# Mutating an antibody Fv against a DUF1922 protein

A single phenylalanine stands out among the lysines and arginines of this site on a DUF1922 domain-containing protein from the TACK group. Every structure and binding effect described here is predicted, and none is measured.

Target: MTKWKRFSDVNAMTAFVIVGCQKCGGLSVAKIGQKTKMCPYCGTRIRLDKAKRLASANNAREASIILRKLKEKAAEKR

Starting Fv: VH: QVQLVQSGAEVKKPGASVKVSCKAFGYTFTEYGIHWVRQAPGQGLEWVGWINLYSGKTNYAQKFQGRVTMTRDTSISTAYMELSRLRSDDTAVYYCARTDYELGAIFIWGQGTMVTVSS VL: DIQMTQSPSSVSASVGDRVTIACRASESIETDLNWYQQRPGKAPQLLIYAADNLQSGVPSRFSGSGSGTDFTLTINSLQPEDFATYYCQQNFNLANTFGGGTKLEIK

Predicted complex (target, then binder):
Amino acid sequence: MTKWKRFSDVNAMTAFVIVGCQKCGGLSVAKIGQKTKMCPYCGTRIRLDKAKRLASANNAREASIILRKLKEKAAEKR
Amino acid sequence: QVQLVQSGAEVKKPGASVKVSCKAFGYTFTEYGIHWVRQAPGQGLEWVGWINLYSGKTNYAQKFQGRVTMTRDTSISTAYMELSRLRSDDTAVYYCARTDYELGAIFIWGQGTMVTVSS
Amino acid sequence: DIQMTQSPSSVSASVGDRVTIACRASESIETDLNWYQQRPGKAPQLLIYAADNLQSGVPSRFSGSGSGTDFTLTINSLQPEDFATYYCQQNFNLANTFGGGTKLEIK
Repeated sequence: MTKWKRFSDVNAMTAFVIVGCQKCGGLSVAKIGQKTKMCPYCGTRIRLDKAKRLASANNAREASIILRKLKEKAAEKR
Repeated sequence: QVQLVQSGAEVKKPGASVKVSCKAFGYTFTEYGIHWVRQAPGQGLEWVGWINLYSGKTNYAQKFQGRVTMTRDTSISTAYMELSRLRSDDTAVYYCARTDYELGAIFIWGQGTMVTVSS
Repeated sequence: DIQMTQSPSSVSASVGDRVTIACRASESIETDLNWYQQRPGKAPQLLIYAADNLQSGVPSRFSGSGSGTDFTLTINSLQPEDFATYYCQQNFNLANTFGGGTKLEIK
């Protein structure tokens, strides 16, 4: 899955991105425009301006679906 | 499908301890942490603490440091909160709760456990 | 811990009214602010997350705004089922502190 699709952002602003926690590697969702996010898995503060962005979505529901698929792919490659 | 089911109501005397359980259904138990939140009768919501269910690491509100212990048993998908040296103002409904999948907002709540502390 | 201050503590309003509830954080929480509705005898339910995002199934008459330290919940065209207590809560830090609540009474 491509990380960023500019065409899907044409009329609606991308609201969320999928990011990885620098400490535990956990994948989570952050709102566009935030500077930091608390990792929901380990509690580490993630710097969003420096985090690896894996994908984007227009709403939280879409982001959760994408994230679940990314986690499933990671488990398959184990 | 995702559900948190808590142990039943408890009546305790001052100075005793209580241990409330929270069993998770419908998801991978260790993937998310559990928050504990209480509500005294007629009062607001008060955050008690959080536990990382994978590592067992905890974080407690300052008010409860030294009196609360949060643990889990991953083999039965159950989290626990134990509160010691109970006093009458610990009378409250105690909730366990899990965050929304990735956003960190508390979304899934247990049904609550009433703990009554009286002489 | 980050302190969350809600105002007013209670509000009385009529069906069809617009109601605004304020929440202030003791330090910047960016947009990590959530709103909950609690009906008597029930566990709280998530209404709004990340300051202004409506949870699935929540009617569009609810909206949120704000960032940093000052946030609002607005209910347009108040309905009888909106009688409840409303809480703000921050998840900027692990200590997910709540506001003191606002009781909304429908008259």

Binder residues carry the prefix H: (heavy) or L: (light), and target residues carry none. Numbering is sequential along each chain. Each round mutates the baseline, the best design so far.

## Round 1: H:W50->L and H:Y101->F

H:W50 in CDR-H2 rests against C42, and H:Y101 in CDR-H3 against the helical L67 and R68. With both mutated, predicted affinity decreases. The variant cannot be placed reliably, so the cost may come from the smaller side chain, the missing hydroxyl or both.

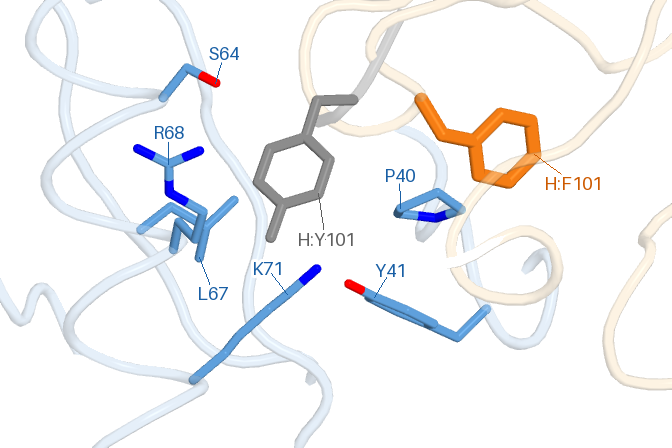
H:Y101->F near L67 and R68, with the old side chain gray, the new one orange and target residues blue. Only one of the repeated predictions is pictured each time, with dashes for its possible hydrogen bonds; the text counts only contacts that most of the models share.

## Round 2: H:L103->E and L:E30->V

H:L103 in CDR-H3 contacts F16 and V29, while L:E30 in CDR-L1 hydrogen-bonds to K35 and T36. The pair scores below the baseline, and its binding mode is uncertain. Plausibly, glutamate suits the hydrophobic patch poorly, and valine cannot supply side-chain hydrogen bonds.

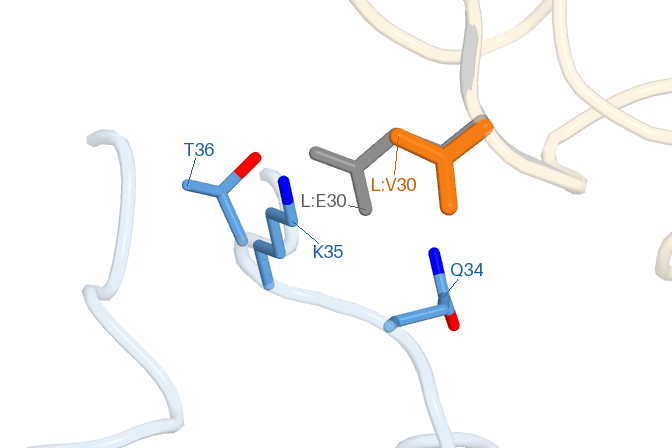
L:E30->V, overlaid on the baseline pose, near K35 and T36.

## Round 3: H:L103->I

The leucine against F16 and V29 becomes its isomer. This mutation alone is predicted to be damaging. No dependable pose emerges, but since size and hydrophobicity hardly change, branching next to the backbone is the likely problem.

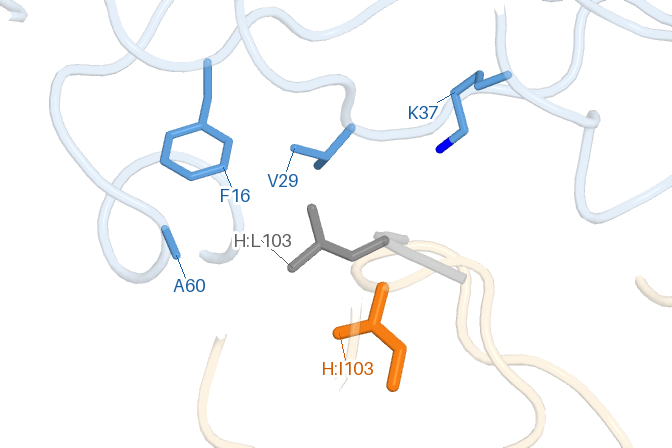
H:L103->I beside F16 and V29.

## Round 4: H:E31->A and H:Y101->F

H:E31 in CDR-H1 forms a salt bridge with K71, and H:Y101 lies against L67 and R68. The variant underperforms in silico and has no clear placement. Alanine cannot keep the salt bridge, although the tyrosine's lost hydroxyl may also matter.

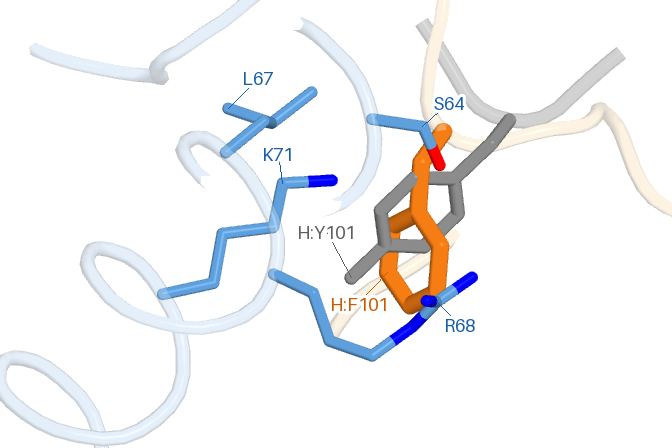
H:Y101->F near L67, R68 and K71.

## Round 5: H:E31->D, H:Y32->D, L:T31->R and L:F92->Y

H:E31 pairs with K71, which H:Y32 grazes. L:T31 brushes K31 and Q34, and L:F92 in CDR-L3 leans on R45, also bonding to it through the binder's backbone. Predicted affinity decreases. The pose is unresolved, and repulsion between the new arginine and K31 is only one possible cause.

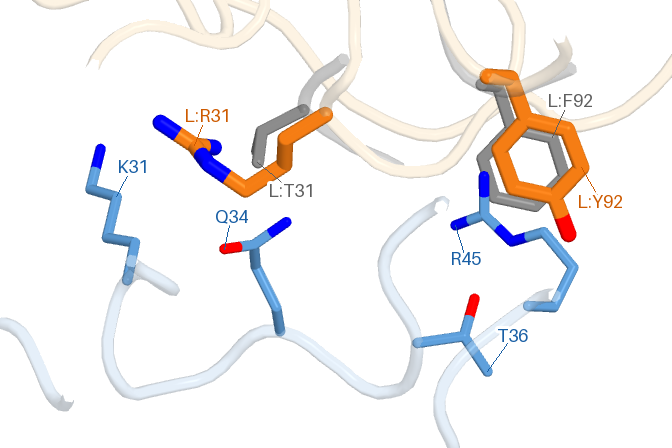
L:F92->Y and L:T31->R with K31, Q34 and R45.

## Round 6: H:G104->N

H:G104 in CDR-H3 makes no lasting contact with the target. With asparagine here, the modelled interface improves, and the variant becomes the baseline.

H:N104 hydrogen-bonds to the M38 backbone, probably giving the loop an anchor that glycine lacks. The pose shifts, so that L:E30 pairs with R45 and L:N53 bonds to K31. The hydrogen bonds from L:E30 to K35 and L:D32 to Q34 disappear, as does the contact of L:Y49 with A60.

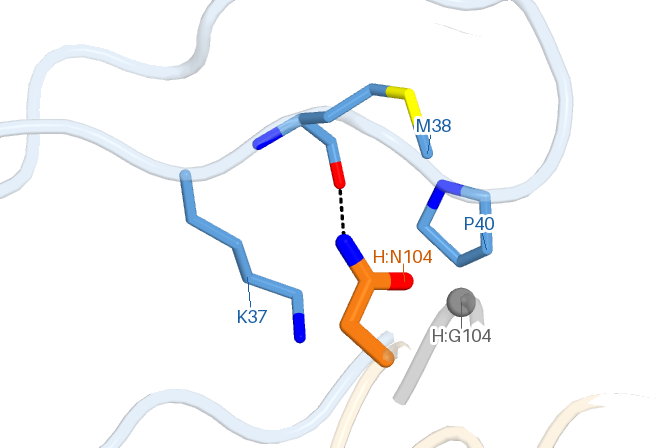
H:G104->N beside K37, M38 and P40.

## Round 7: H:Y32->A, H:L103->N, L:L54->I and L:F92->H

Of these residues, only L:F92 steadily engages the target in the shifted pose, at R45. The variant scores far below the baseline and cannot be positioned with confidence. Histidine may support R45 less well, or the other mutations may unsettle their loops.

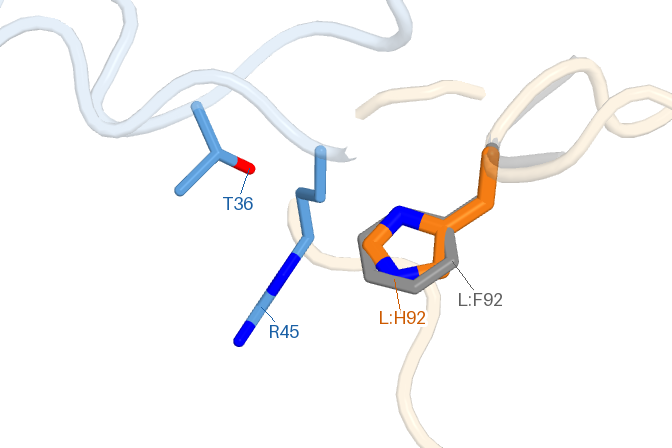
L:F92->H near T36 and R45.

## Round 8: L:E30->D and L:F92->Q

L:E30 bonds to T36 and forms a salt bridge with R45, against which L:F92 lies. Predicted affinity decreases sharply. With no trustworthy pose, one can only infer that shortening the acid and removing the ring together disturb the hold on R45.

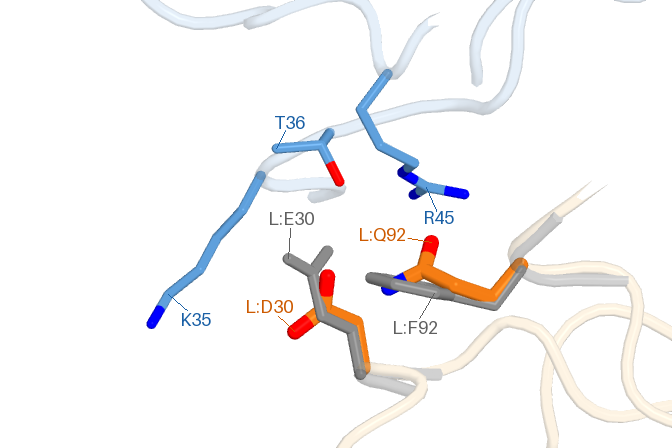
L:E30->D and L:F92->Q, overlaid on the baseline pose, near T36 and R45.

## Round 9: L:D32->Q, L:Y49->L, L:Q55->I and L:N91->Q

L:D32 in CDR-L1 pairs with R45, and L:N91 in CDR-L3 skims M38 and R45. Framework L:Y49 and L:Q55 in CDR-L2 have no regular partner. The set is predicted to be severely damaging, and the pose is uncertain. Losing the charge beside R45 is a plausible cause, though not an isolated one.

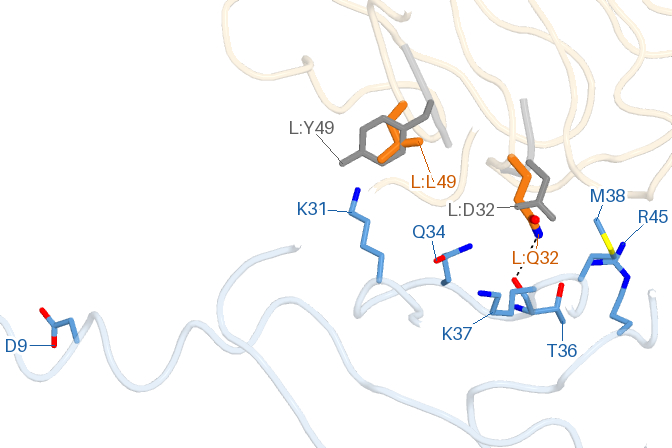
L:D32->Q and L:Y49->L with K31, Q34 and R45.

## Round 10: H:E102->A

H:E102 in CDR-H3 lies against V29 and S64 and hydrogen-bonds to the serine. Alanine is predicted to be tolerated, scoring about level, and is not kept. It contacts V29 and A60, while L:D32 regains its bond to Q34, which may offset the lost bond to S64.

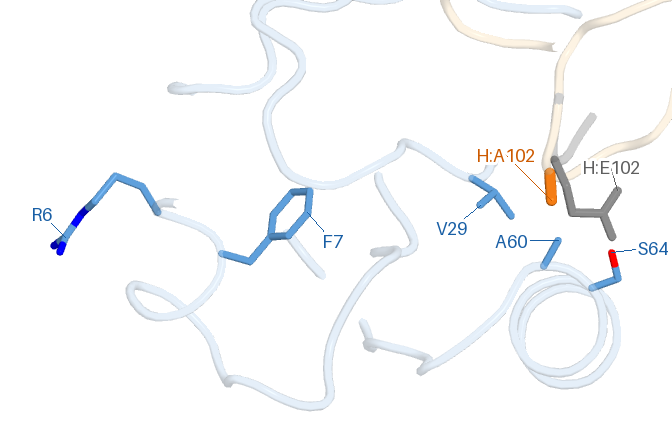
H:E102->A among V29, A60 and S64.

## Round 11: L:S56->I

L:S56 in CDR-L2 has no stable target contact. Predicted affinity is essentially unchanged, and the baseline stands. Although the pose moves, isoleucine finds no partner either, suggesting that this position contributes little.

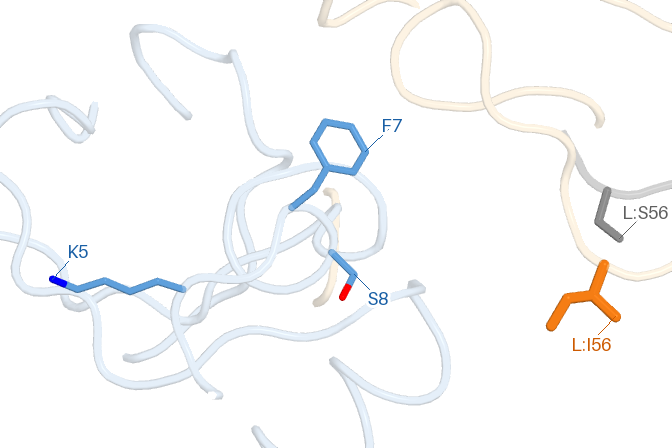
L:S56->I with K5, F7 and S8.

## Round 12: L:E30->H

Histidine replaces the glutamate that links T36 and R45. The variant underperforms badly in silico. Its placement is unreliable, but the single mutation suggests a need for the carboxylate, since a mostly neutral ring cannot form a salt bridge with arginine.

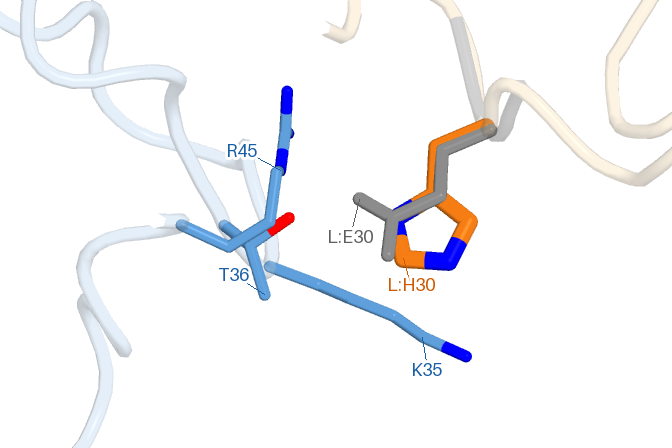
L:E30->H, overlaid on the baseline pose, near T36 and R45.

## Round 13: H:E102->A and L:F92->Q

H:E102 contacts V29 and S64, and L:F92 contacts R45. The modelled interface deteriorates. In a shifted pose, alanine only grazes the target, and glutamine preserves the R45 contacts while L:E30 loses its salt bridge there. Because H:E102->A alone is tolerated, L:F92->Q is the likelier cause, by itself or in combination.

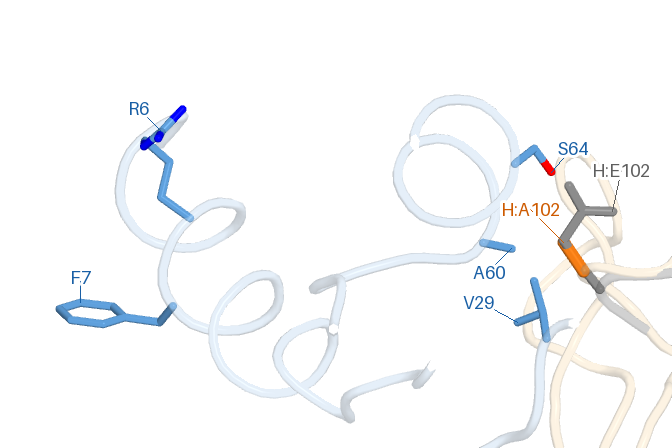
H:E102->A near V29, A60 and S64.

## Round 14: H:Y101->D, H:E102->A, L:T31->S and L:N53->E

H:Y101 now rests on Y41, with its backbone bonded to K37, and H:E102 meets V29 and S64. L:T31 has no steady partner, and L:N53 in CDR-L2 bonds to K31. Predicted affinity increases, and all four mutations enter the baseline.

H:D101 bonds to S64 and forms a salt bridge with R68, while L:E53 pairs with K31 and touches F16. H:A102 makes only glancing contact, and L:S31 none that lasts. The pose shifts, returning H:L103 to F16, L:D32 to Q34 and L:Y49 to A60, but breaking the L:E30 salt bridge. Acids facing basic residues probably help, although no mutation can be credited separately.

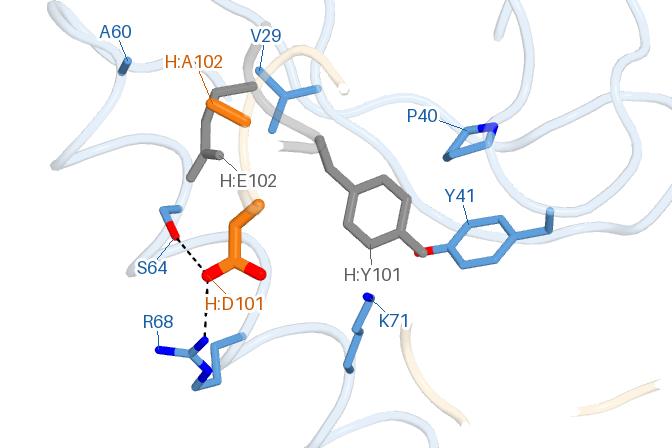
H:Y101->D and H:E102->A with V29, S64 and R68.

## Round 15: H:D101->G, H:L103->I, L:A50->Y and L:E53->D

H:D101 engages S64 and R68, and H:L103 covers F16, V29 and A30. In CDR-L2, the L:A50 backbone bonds to K31, while L:E53 meets K31 and F16. The variant scores below the baseline.

Glycine and isoleucine scarcely reach the target. Tyrosine lies against K31 without the backbone bond, and aspartate keeps the salt bridge but loses F16. The missing R68 pairing and thinner hydrophobic contact may both contribute.

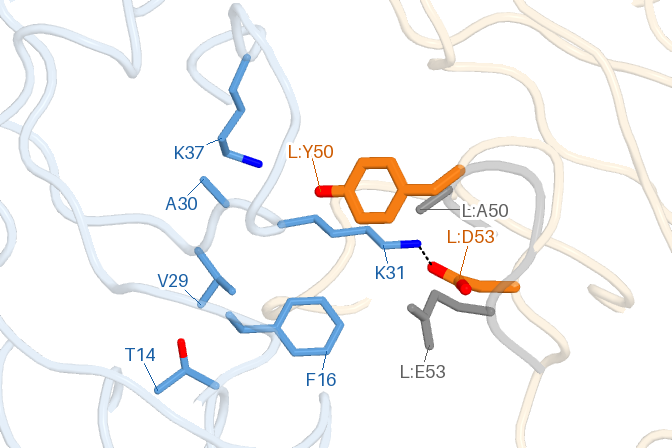
L:E53->D and L:A50->Y near F16 and K31.

## Round 16: H:Y32->N, H:L103->I, H:N104->T and L:D32->N

H:Y32 brushes R68, H:L103 covers the F16 patch, H:N104 holds M38 and P40, and L:D32 links Q34 and R45. The modelled interface deteriorates.

The pose shifts, leaving isoleucine without steady contact and threonine against K37 instead of M38. L:N32 retains only Q34, and H:N32 skims P40 and Y41. New contacts elsewhere, including a salt bridge between H:D101 and K71, apparently fail to compensate.

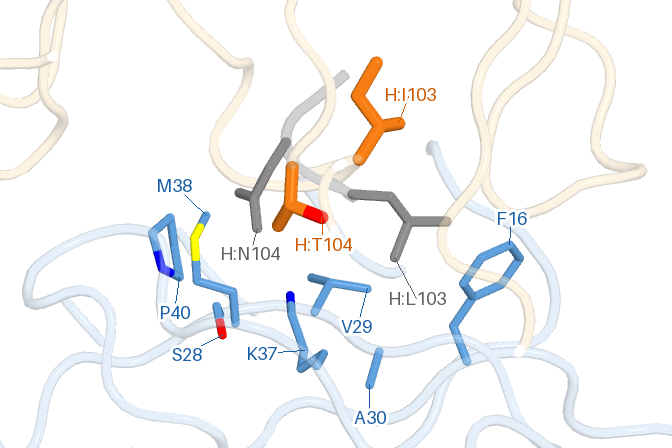
H:N104->T and H:L103->I with F16, K37 and M38.

## Round 17: H:T99->Q and H:L103->F

H:T99 in CDR-H3 has no persistent contact, while H:L103 lies on F16, V29 and A30. The pair is predicted to be advantageous and is kept.

Glutamine rests against P40 and bonds to its backbone, and phenylalanine spans F16, V29 and A60. H:D101 trades S64 and R68 for Y41 and a salt bridge with K71, while H:K57 approaches the like-charged K23. Longer polar reach and a broader hydrophobic surface may each help, but their effects are not separated.

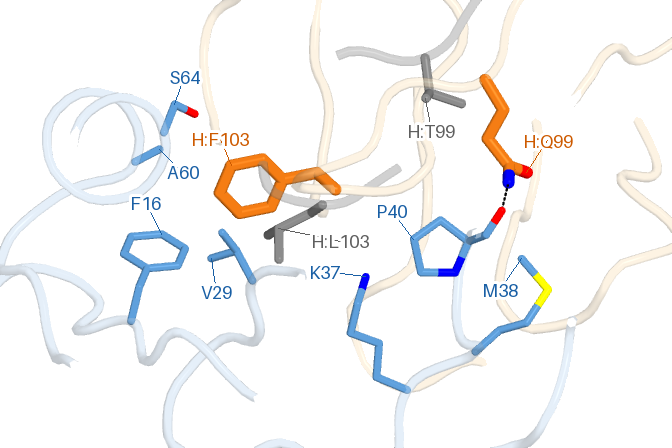
H:L103->F and H:T99->Q with F16, V29, P40 and A60.

## The resulting design

The round 17 design is the best overall, scoring far above the start with a confidently modelled interface. It carries H:T99->Q, H:Y101->D, H:E102->A, H:L103->F, H:G104->N, L:T31->S and L:N53->E.

Final Fv: VH: QVQLVQSGAEVKKPGASVKVSCKAFGYTFTEYGIHWVRQAPGQGLEWVGWINLYSGKTNYAQKFQGRVTMTRDTSISTAYMELSRLRSDDTAVYYCARQDDAFNAIFIWGQGTMVTVSS VL: DIQMTQSPSSVSASVGDRVTIACRASESIESDLNWYQQRPGKAPQLLIYAADELQSGVPSRFSGSGSGTDFTLTINSLQPEDFATYYCQQNFNLANTFGGGTKLEIK

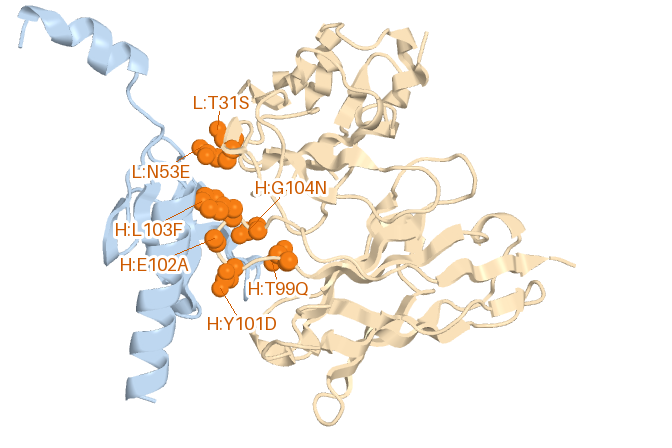
The final complex, with the target pale blue, the binder pale orange and the mutated side chains as orange spheres.

## What the target asks of a binder

The predictions favor a CDR-H3 that combines hydrophobic packing with hydrogen bonds to the target's backbone. H:F103 covers F16, V29 and A60, the small H:A102 sits against V29, and the amides H:Q99 and H:N104 bond to P40 and M38, respectively. Only H:N104 shows its predicted benefit in isolation.

Around this core, they favor acids: H:E31 and H:D101 at K71, L:D52 at K31, L:E30 at K35 and T36, and L:D32 at Q34. L:E53 ends up against F16 and A60, and the aromatic L:F92 against R45.

They most clearly disfavor isoleucine at H:103 and histidine at L:30. Combined mutations also argue, less firmly, against polar residues at H:103, neutralizing L:D32 and replacing L:F92.